The target, a DUF7768 domain-containing protein: MTNKEYRPLVYICSKYRGDIKTNVENARKYCRFAIENMTIPIAPHLLYPQFMNDDDPNERYLAVHTINYVLLGKCRVLWVFGKEFSDGMQREIDIAKRRKMKIRYFSEEKEEQA

The starting antibody Fv: VH: QVQLQQSGPRLVRPSQTLSLTCAISGDSISDWGSKWSWIRQSPSRGLEWLGRTRVGISGGNKYAVSVESRITVNPDTSRNQFTLQLNSVTPEDTALYYCARSNSYFGGSSYFDYWGQGTLVTVSS VL: QSALTQPASVSGSPGQSITISCTGTSSDMGEYSYVHWYQQHPDKAPKVLLYETSKRSSGVSSRFSGSKSGNTASLTISGLQAEDQADYHCQSYDRSAGLVFGGGTKLTVL

Here is the predicted structure of the unmutated complex.
Amino acid sequence: MTNKEYRPLVYICSKYRGDIKTNVENARKYCRFAIENMTIPIAPHLLYPQFMNDDDPNERYLAVHTINYVLLGKCRVLWVFGKEFSDGMQREIDIAKRRKMKIRYFSEEKEEQA
Amino acid sequence: QVQLQQSGPRLVRPSQTLSLTCAISGDSISDWGSKWSWIRQSPSRGLEWLGRTRVGISGGNKYAVSVESRITVNPDTSRNQFTLQLNSVTPEDTALYYCARSNSYFGGSSYFDYWGQGTLVTVSS
Amino acid sequence: QSALTQPASVSGSPGQSITISCTGTSSDMGEYSYVHWYQQHPDKAPKVLLYETSKRSSGVSSRFSGSKSGNTASLTISGLQAEDQADYHCQSYDRSAGLVFGGGTKLTVL
């Protein structure tokens, strides 16, 4: 049943590695944008790096293949930001396509792409 | 531009504590996206990672097993710097010491993109 | 211990291609492990060349390439030039030892 005040969970898919300061700041802006558009944003790349050991490839594997995979499966929609997709972003997009999730693409300026 | 400037004594006597400081400019130690390490280099062992700090992160301090009983890496957010303390030194701790930033994490990119100038520390009586 | 093994030295003539190997075990060079490579000129701090096994750092010539197969990573330098004469270090992570480096390889350009 749909409630008019219902806010769907949205998985925020954006760059992280590389220029981490810029990418984190952008991801926060994307989460703000999601809130402003009546959704509940889920951004694992803003949360899990704060306590997981990303030097350890086994922890990276756990994050990608269990944590992010499960969280993506709990979200209604995937929102993808940016023009170029990292390997991690591409994996999330591919999973969403296989699950037939709705995917919306945005520029870094939060303008939806065709 | 990120720069790491090292300081500290170059001669330390056996059994004492080796203390070095790394001052950061062009970046903030409080930015949880960065990790701040000490690495040393000697002819016999090559490059050797000693430990790191990461401000604001649970489990942000990690140390190499070979030195974990003797090492402390401490951030100083008010001065935008971090320190190495290595206790109970022996001549085997003689090395060129570097501080370095790691700018990667979740997703597998933990490499050192900025390094200090190096401090040659001799442990001798 | 999980130390990464590199040849102590390699040499080549200008214009040739050379390869430097970095061999570990499944604990530091396994399927999901990444390897990083550093170039170090005399009296200078190391500088990252390649990260995540094959990705070039900003400003690094395409003459430098990297790969990993099994527990061995390879750094290949094509079109060898005099300024390539330096020490080269590989780096990975071991769960029990932490961040680990290879012993280093001295490249001589003849």
């Amino acid at each position: 049943m749909t409630n008019k005040e219902y806010r769907p969970l949205v998985y925020i898919c954006s760059k992280y590695r590389g220029d981490i300061k810029t990418n984190v700041e952008n991801a926060r802006k994307y989460c703000r944008f999601a809130i402003e558009n009546m959704t509940i944003p889920i951004a694992p790349h803003l949360l899990y790096p704060q306590f997981m050991n990303d030097d350890d490839p086994n922890e990276r594997y756990l994050a990608v293949h269990t944590i992010n995979y499960v969280l993506l499966g709990k979200c209604r929609v995937l929102w993808v930001f940016g023009k170029e997709f990292s390997d991690g972003m591409q994996r999330e997009i591919d999973i969403a396509k296989r699950r037939k999730m709705k995917i919306r693409y945005f520029s870094e300026e939060k303008e939806e792409q065709a | 531009q990120v720069q790491l400037q090292q300081s500290g004594p170059r001669l330390v006597r056996p059994s004492q504590t080796l203390s070095l400081t790394c001052a950061i400019s062009g970046d903030s130690i409080s930015d949880w996206g960065s990790k701040w390490s000490w690495i040393r280099q000697s002819p016999s062992r090559g490059l050797e990672w000693l430990g790191r700090t990461r401000v604001g992160i649970s489990g942000g301090n990690k140390y190499a097993v070979s030195v974990e009983s003797r090492i402390t890496v401490n951030p100083d957010t008010s001065r935008n710097q971090f320190t190495l303390q290595l206790n109970s030194v022996t001549p085997e701790d003689t090395a060129l010491y570097y501080c370095a930033r790691s700018n990667s994490y979740f997703g597998g990119s933990s490499y050192f993109d900025y390094w200090g100038q190096g401090t040659l520390v001799t442990v001798s009586s | 211990q999980s130390a990464l093994t590199q040849p102590a030295s390699v040499s080549g003539s200008p214009g040739q291609s050379i390869t430097i190997s970095c061999t570990g075990t499944s604990s530091d060079m396994g399927e999901y492990s990444y390897v990083h490579w550093y170039q170090q000129h005399p009296d200078k701090a190391p500088k990252v060349l390649l990260y995540e096994t094959s990705k070039r750092s900003s400003g690094v010539s395409s003459r430098f390439s990297g790969s990993k197969s099994g527990n061995t990573a390879s750094l290949t330098i094509s079109g060898l030039q005099a300024e390539d004469q330096a020490d080269y270090h590989c780096q990975s992570y071991d769960r029990s030892a932490g961040l680990v480096f290879g012993g280093g390889t001295k490249l001589t350009v003849l």

The site spans target helices and loops, with basic Arg17, Lys21 and Arg60, an acidic run from Asp54 to Asp56, and nonpolar surfaces around Ile20 and Pro49. Antibody residues are labelled heavy or light and numbered sequentially along each chain; unlabelled residues are the target's. Every structure and outcome here is computed, with nothing measured at the bench. Each variant is made from the best design so far, the baseline.

## Heavy 105 and 106

The starting antibody has no reliable pose, so its contacts are unknown. Which should bind more strongly, that baseline or heavy Tyr105→Glu/Phe106→Tyr?

The variant is predicted to be far stronger and becomes the baseline. Heavy Glu105 forms a salt bridge with Arg17 and a backbone hydrogen bond with Asp54. Heavy Tyr106 nestles among Tyr16, Pro44, His45, Tyr48, Pro49 and Ala63 and hydrogen-bonds to Asn68. A charge pair beside a filled pocket plausibly anchors the loop, though the credit cannot be divided.

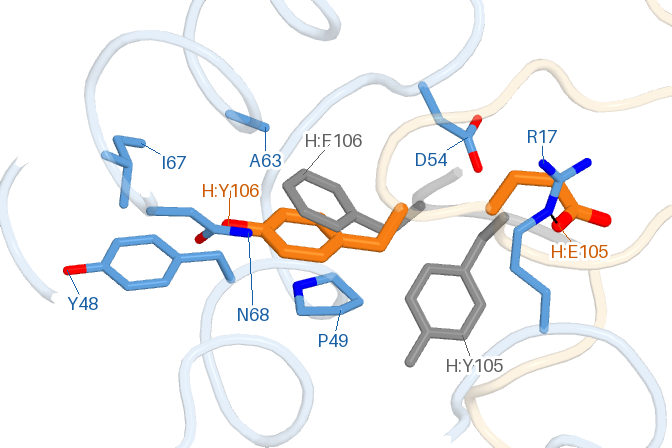
Heavy Tyr105→Glu/Phe106→Tyr, old side chains gray and new orange, with target residues including Arg17, Tyr48 and Asn68 in blue. The close-ups each come from a single predicted structure, whose polar contacts are dashed; the description keeps to bonds found in a majority of the models.

## Heavy 107 and light 32

Heavy Gly107 grazes Arg60 and Val64, while light Tyr32 rests against Tyr61. Is heavy Gly107→Phe/light Tyr32→Asp an improvement or a regression?

A large predicted regression. No dependable pose remains, so contacts cannot explain it, though a bulky ring replacing glycine may crowd the loop.

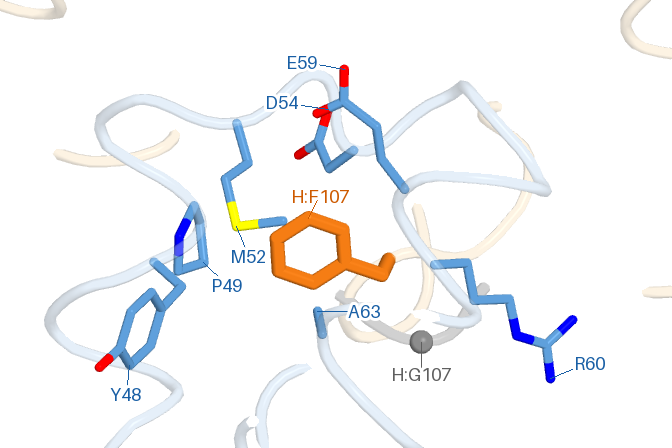
Heavy Gly107→Phe with target Tyr48, Met52 and Arg60.

## Heavy 103

Heavy Asn103 lies against Ile20. Is heavy Asn103→Ser predicted to strengthen or weaken binding?

Neither; predicted binding stays about the same, and the baseline stands. Serine only brushes Ile20 and Asp54, suggesting that the polar asparagine contributes little here.

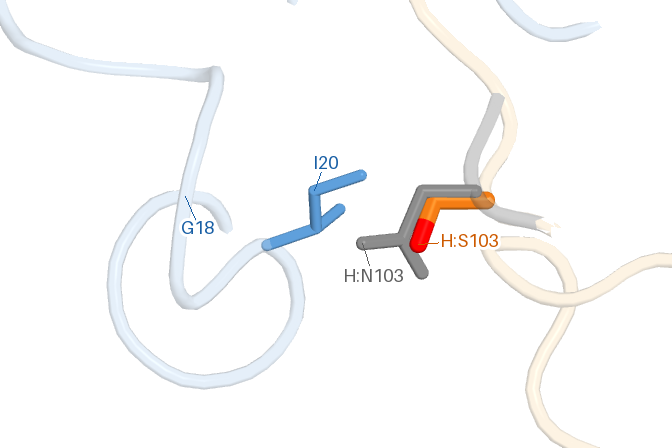
Heavy Asn103→Ser with target Gly18 and Ile20.

## Heavy 33 and 109, light 32

Heavy Gly33 skims Ile20, heavy Ser109 skims Arg17, Asp54 and Arg60, and light Tyr32 contacts Arg60 and Tyr61. Good or bad for binding: heavy Gly33→Leu/heavy Ser109→Ala/light Tyr32→Arg?

Good, by prediction, and all three carry forward. Heavy Leu33 covers Ile20, Lys21 and Val24, heavy Ala109 meets Arg17 and Arg60, and light Arg32 keeps the tyrosine's contacts. Heavy Asp27 and heavy Asp31 gain salt bridges to Lys21. Burying the nonpolar patch may help, but no replacement is isolated.

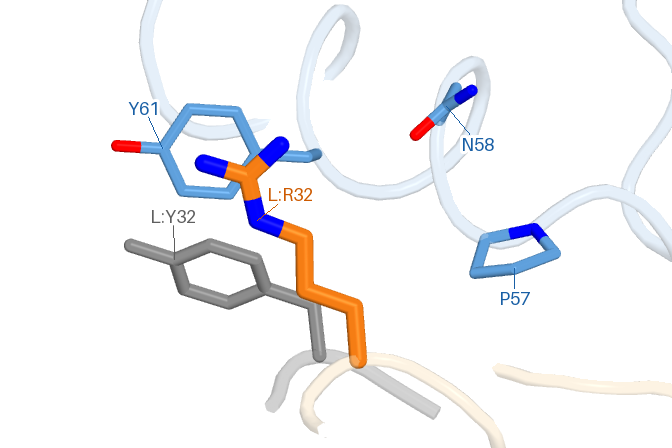
Light Tyr32→Arg with target Pro57, Asn58 and Tyr61.

## Heavy 34 and 106, light 32

Heavy Ser34 has no steady partner, heavy Tyr106 fills its pocket, and light Arg32 leans on Tyr61. Should heavy Ser34→Thr/heavy Tyr106→Ala/light Arg32→Ser bind worse than the baseline?

Yes, the prediction is far worse. Heavy Ala106 reaches only Tyr16, and light Ser32 loses Tyr61. The emptied pocket is the likeliest cause.

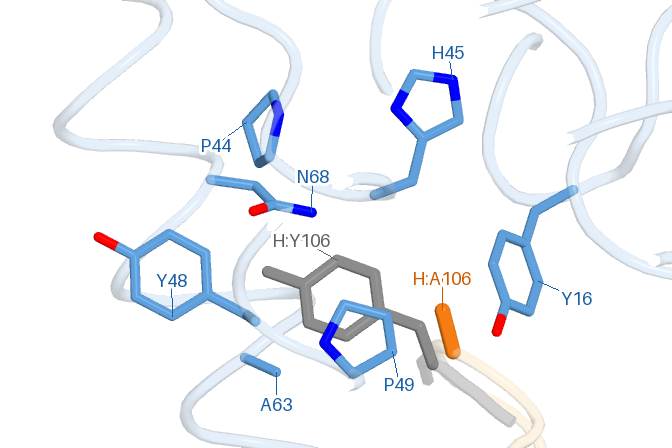
Heavy Tyr106→Ala with target Tyr16, Tyr48 and Asn68.

## Heavy 31 and light 93

Heavy Asp31 pairs with Lys21; light Tyr93 hydrogen-bonds to Asn53 and lies along Asp55 and Asp56. Which binds more strongly, heavy Asp31→Glu/light Tyr93→Asn or the baseline?

The baseline, as modelled. Heavy Glu31 loses the salt bridge, and light Asn93 retains only Asp55. Both losses may matter: keeping a charge does not guarantee keeping its geometry.

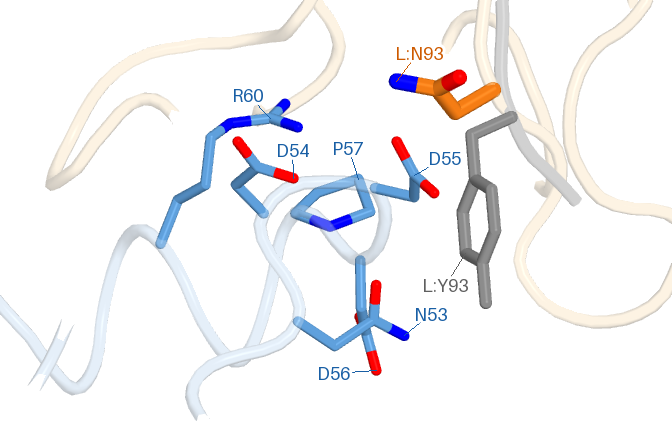
Light Tyr93→Asn with target Asn53, Asp55 and Asp56.

## Heavy 103 and 109

Heavy Asn103 touches Ile20, while heavy Ala109 touches Arg60 and makes a backbone hydrogen bond with Arg17. Is heavy Asn103→Leu/Ala109→Asp a step forward or back?

A predicted step forward, giving a new baseline. Heavy Leu103 offers Ile20 a nonpolar partner. Heavy Asp109 forms a salt bridge with Arg60 but sits near the like-charged Asp55. From this comparison alone, either replacement could explain the gain.

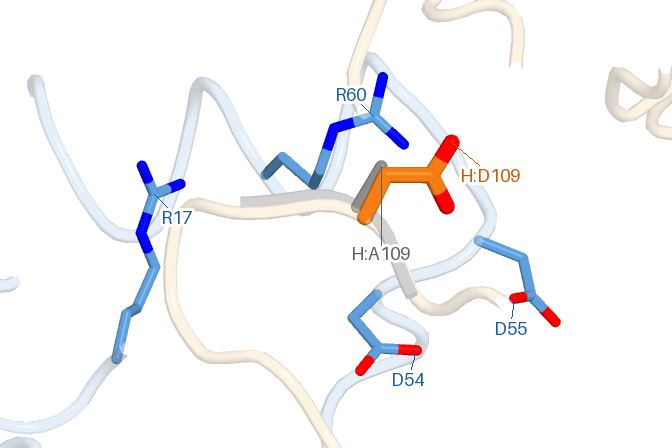
Heavy Ala109→Asp with target Arg17, Asp55 and Arg60.

## Heavy 57, light 32 and 93

Heavy Ile57 meets Gln50, light Arg32 meets Tyr61, and light Tyr93 bonds to Asn53. Does heavy Ile57→Ser/light Arg32→Asp/light Tyr93→Thr strengthen or weaken predicted binding?

Neither, so the baseline stays. The Tyr61 and Asn53 contacts go, but heavy Ser57 hydrogen-bonds to the Gln50 backbone and light Thr93 touches Asp55 and Pro57, perhaps in compensation. Light Asp32 is tolerated here, which casts suspicion on heavy Phe107 in the earlier loss of pose.

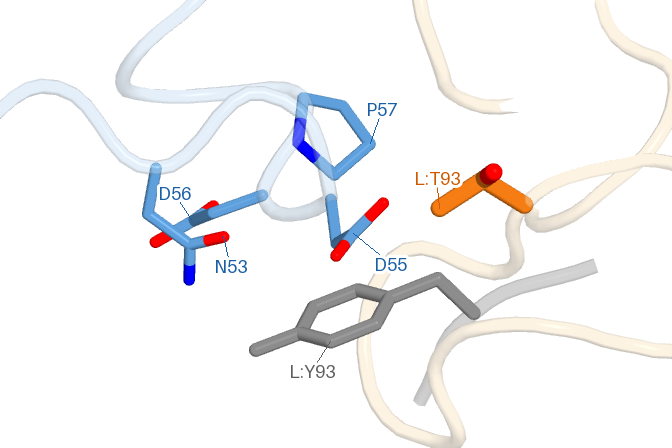
Light Tyr93→Thr with target Asn53, Asp55 and Pro57.

## Heavy 106 and 107

Heavy Tyr106 occupies the pocket, and heavy Gly107 lightly brushes Arg17, Arg60 and Val64. Is heavy Tyr106→Asp/Gly107→Asp good or bad for binding?

Very bad, in the prediction. With no trustworthy pose there are no contacts to read, but burying a carboxylate in a largely nonpolar pocket would probably be costly.

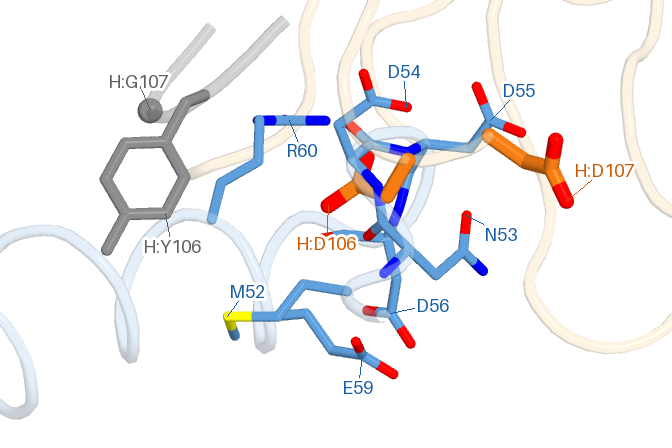
Heavy Tyr106→Asp/Gly107→Asp laid onto the baseline's pose, with target Asp54, Asp55 and Arg60.

## Heavy 109

Heavy Asp109 pairs with Arg60, close to Asp55. Should heavy Asp109→Ala bind worse than the baseline?

No, it is expected to bind better, and it is kept. Alanine still rests against Arg60, and relief from repulsion apparently outweighs the lost salt bridge. The new baseline also differs from the earlier alanine-bearing one only by heavy Leu103, so the leucine earns credit for that earlier gain.

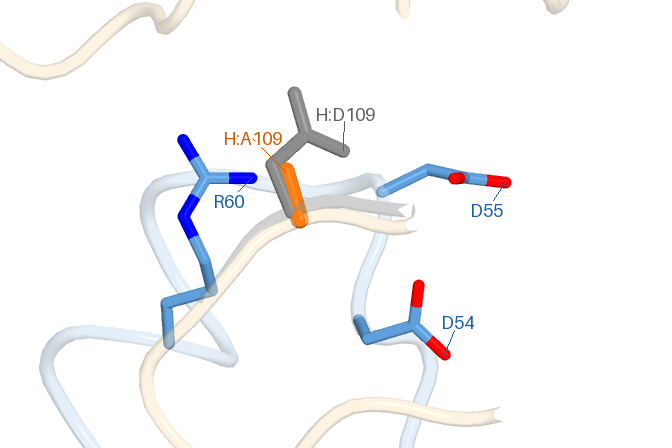
Heavy Asp109→Ala with target Asp54, Asp55 and Arg60.

## Heavy 27 and 103, light 99

Heavy Asp27 pairs with Lys21, heavy Leu103 covers Ile20 and Lys21, and light Leu99 touches Asp55. How does heavy Asp27→Tyr/heavy Leu103→His/light Leu99→Arg rank against the baseline?

The baseline is predicted to bind far more strongly. Light Arg99 gains a salt bridge to Asp55 and heavy His103 keeps Ile20, but Lys21 loses its salt bridges and its hydrogen bond with heavy Ser34. Dismantling that network probably costs more than the new pair returns.

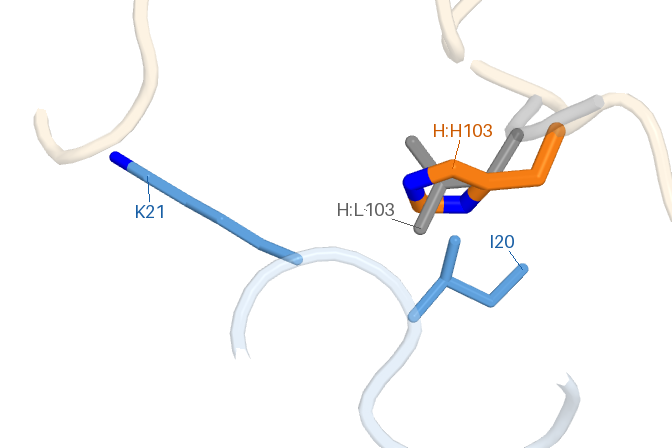
Heavy Leu103→His with target Ile20 and Lys21.

## Heavy 57 and 106

Heavy Ile57 lies against Gln50, and heavy Tyr106 spans the pocket to Asn68. Is heavy Ile57→Val/Tyr106→Leu an improvement or a regression?

A large computed regression. Heavy Val57 keeps Gln50, whereas heavy Leu106 holds much of the pocket but misses Tyr16 and Asn68. Hydrophobicity alone seems insufficient there.

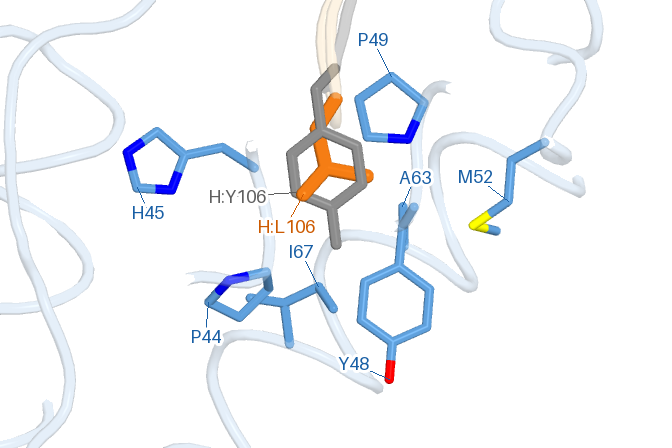
Heavy Tyr106→Leu with target Pro44, His45 and Tyr48.

## Heavy 54 and 107

Heavy Arg54 hydrogen-bonds to the Pro49 backbone, and heavy Gly107 just reaches Arg60 and Val64. Is heavy Arg54→Thr/Gly107→Glu expected to tighten or loosen binding?

Neither; it is predicted to be on par and is not kept. Heavy Thr54 makes no lasting contact. Heavy Glu107 touches Val64, hydrogen-bonds to Asn68 and pairs with Arg91, but approaches the like-charged Glu92. Gains and losses may cancel.

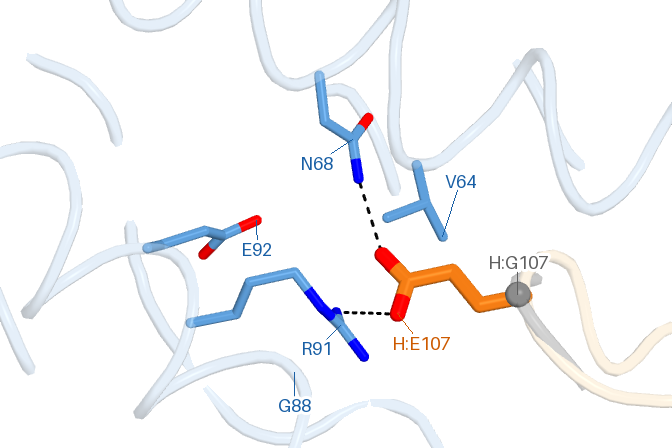
Heavy Gly107→Glu with target Asn68, Arg91 and Glu92.

## Heavy 31, 105 and 106

Heavy Asp31 pairs with Lys21, heavy Glu105 pairs with Arg17, and heavy Tyr106 bonds to Asn68. Good or bad for binding: heavy Asp31→Glu/Glu105→Trp/Tyr106→Met?

Bad, by a wide predicted margin. Both salt bridges disappear, although heavy Trp105 lies against Tyr16 and Arg17, and heavy Met106 only partly lines the pocket, missing Asn68. Any of these losses could contribute.

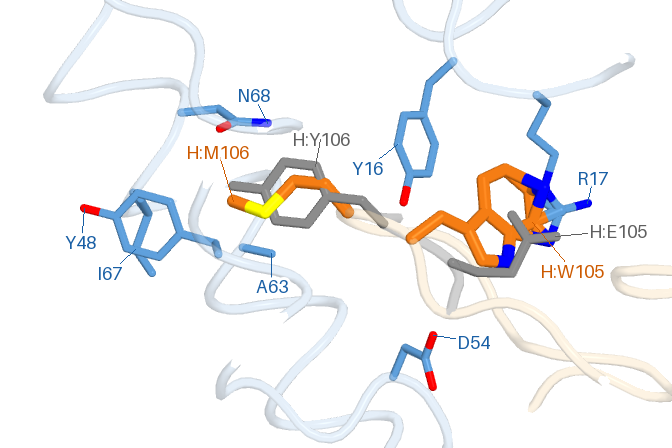
Heavy Glu105→Trp/Tyr106→Met with target Tyr16, Arg17 and Tyr48.

## Heavy 35 and 54, light 93

Heavy Lys35 pairs with target Asp54, heavy Arg54 bonds to Pro49, and light Tyr93 bonds to Asn53. Should heavy Lys35→Gly/heavy Arg54→Ser/light Tyr93→His bind worse than the baseline?

Yes, far worse as modelled. All those interactions vanish, though light His93 hydrogen-bonds to the Asp55 backbone. Since other variants lose heavy Arg54 or light Tyr93 and stay level, the lysine is the leading suspect, but it is not tested alone.

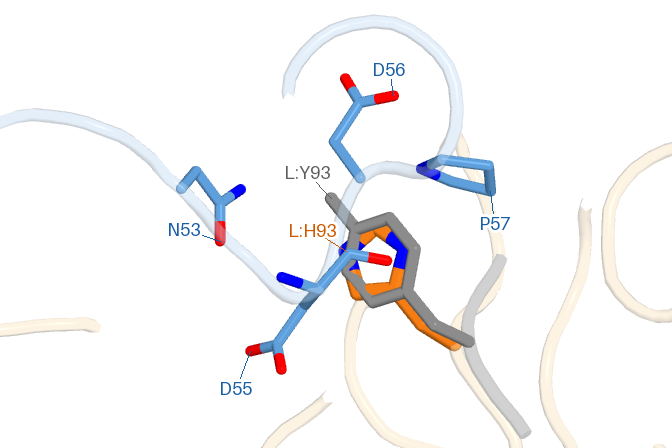
Light Tyr93→His with target Asn53, Asp55 and Asp56.

## Heavy 106 and light 32

Heavy Tyr106 sits in the pocket and light Arg32 against Tyr61. Which binds more strongly, the baseline or heavy Tyr106→Ile/light Arg32→Gly?

The prediction greatly favors the baseline. Heavy Ile106 touches only Tyr16, Pro49 and Ala63, while light Gly32 keeps the backbone bond with Arg60 but loses Tyr61. An underfilled pocket is again the likely reason.

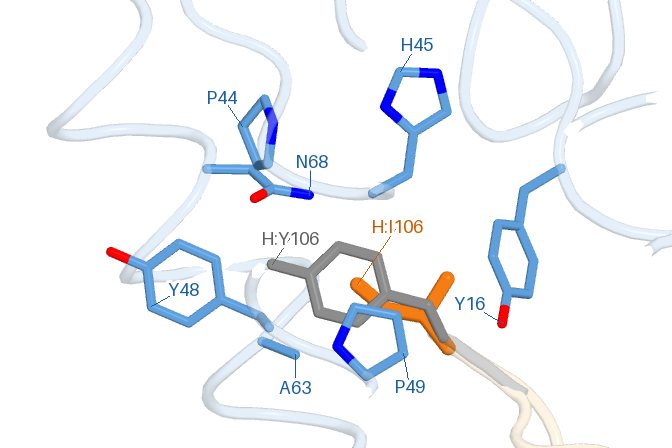
Heavy Tyr106→Ile with target Tyr16, Pro49 and Ala63.

## What this target wants

The best design carries heavy Gly33→Leu/Asn103→Leu/Tyr105→Glu/Phe106→Tyr/Ser109→Ala and light Tyr32→Arg. Its interface is confidently modelled, and it is predicted to bind far better than the start.

Its sequence: VH: QVQLQQSGPRLVRPSQTLSLTCAISGDSISDWLSKWSWIRQSPSRGLEWLGRTRVGISGGNKYAVSVESRITVNPDTSRNQFTLQLNSVTPEDTALYYCARSLSEYGGASYFDYWGQGTLVTVSS VL: QSALTQPASVSGSPGQSITISCTGTSSDMGERSYVHWYQQHPDKAPKVLLYETSKRSSGVSSRFSGSKSGNTASLTISGLQAEDQADYHCQSYDRSAGLVFGGGTKLTVL

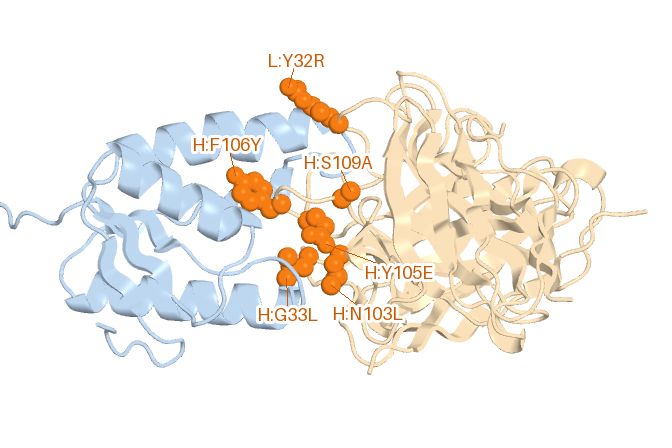
The final complex, target pale blue and antibody pale orange, with side chains that differ from the start as orange spheres.

The predictions favor tyrosine at heavy 106, filling the pocket and bonding to Asn68. Every variant that replaces it fares far worse, although each carries other replacements too. They also favor leucine at heavy 103, and probably at heavy 33, over the Ile20 patch, and a small neutral alanine at heavy 109.

Around that core, the favored design matches charges: heavy Glu105 with Arg17, aspartates at heavy 27 and 31 with Lys21, and heavy Lys35 with Asp54. Light Tyr93 lines the acidic loop, though this position, like light 32 and heavy 54, 57 and 107, accepts change in some combinations.

The predictions argue against shrinking or charging the pocket residue, stripping Lys21 of its partners, and probably placing a bulky ring at heavy 107. They also disfavor aspartate at heavy 109, where a salt bridge to Arg60 comes with a like charge next door.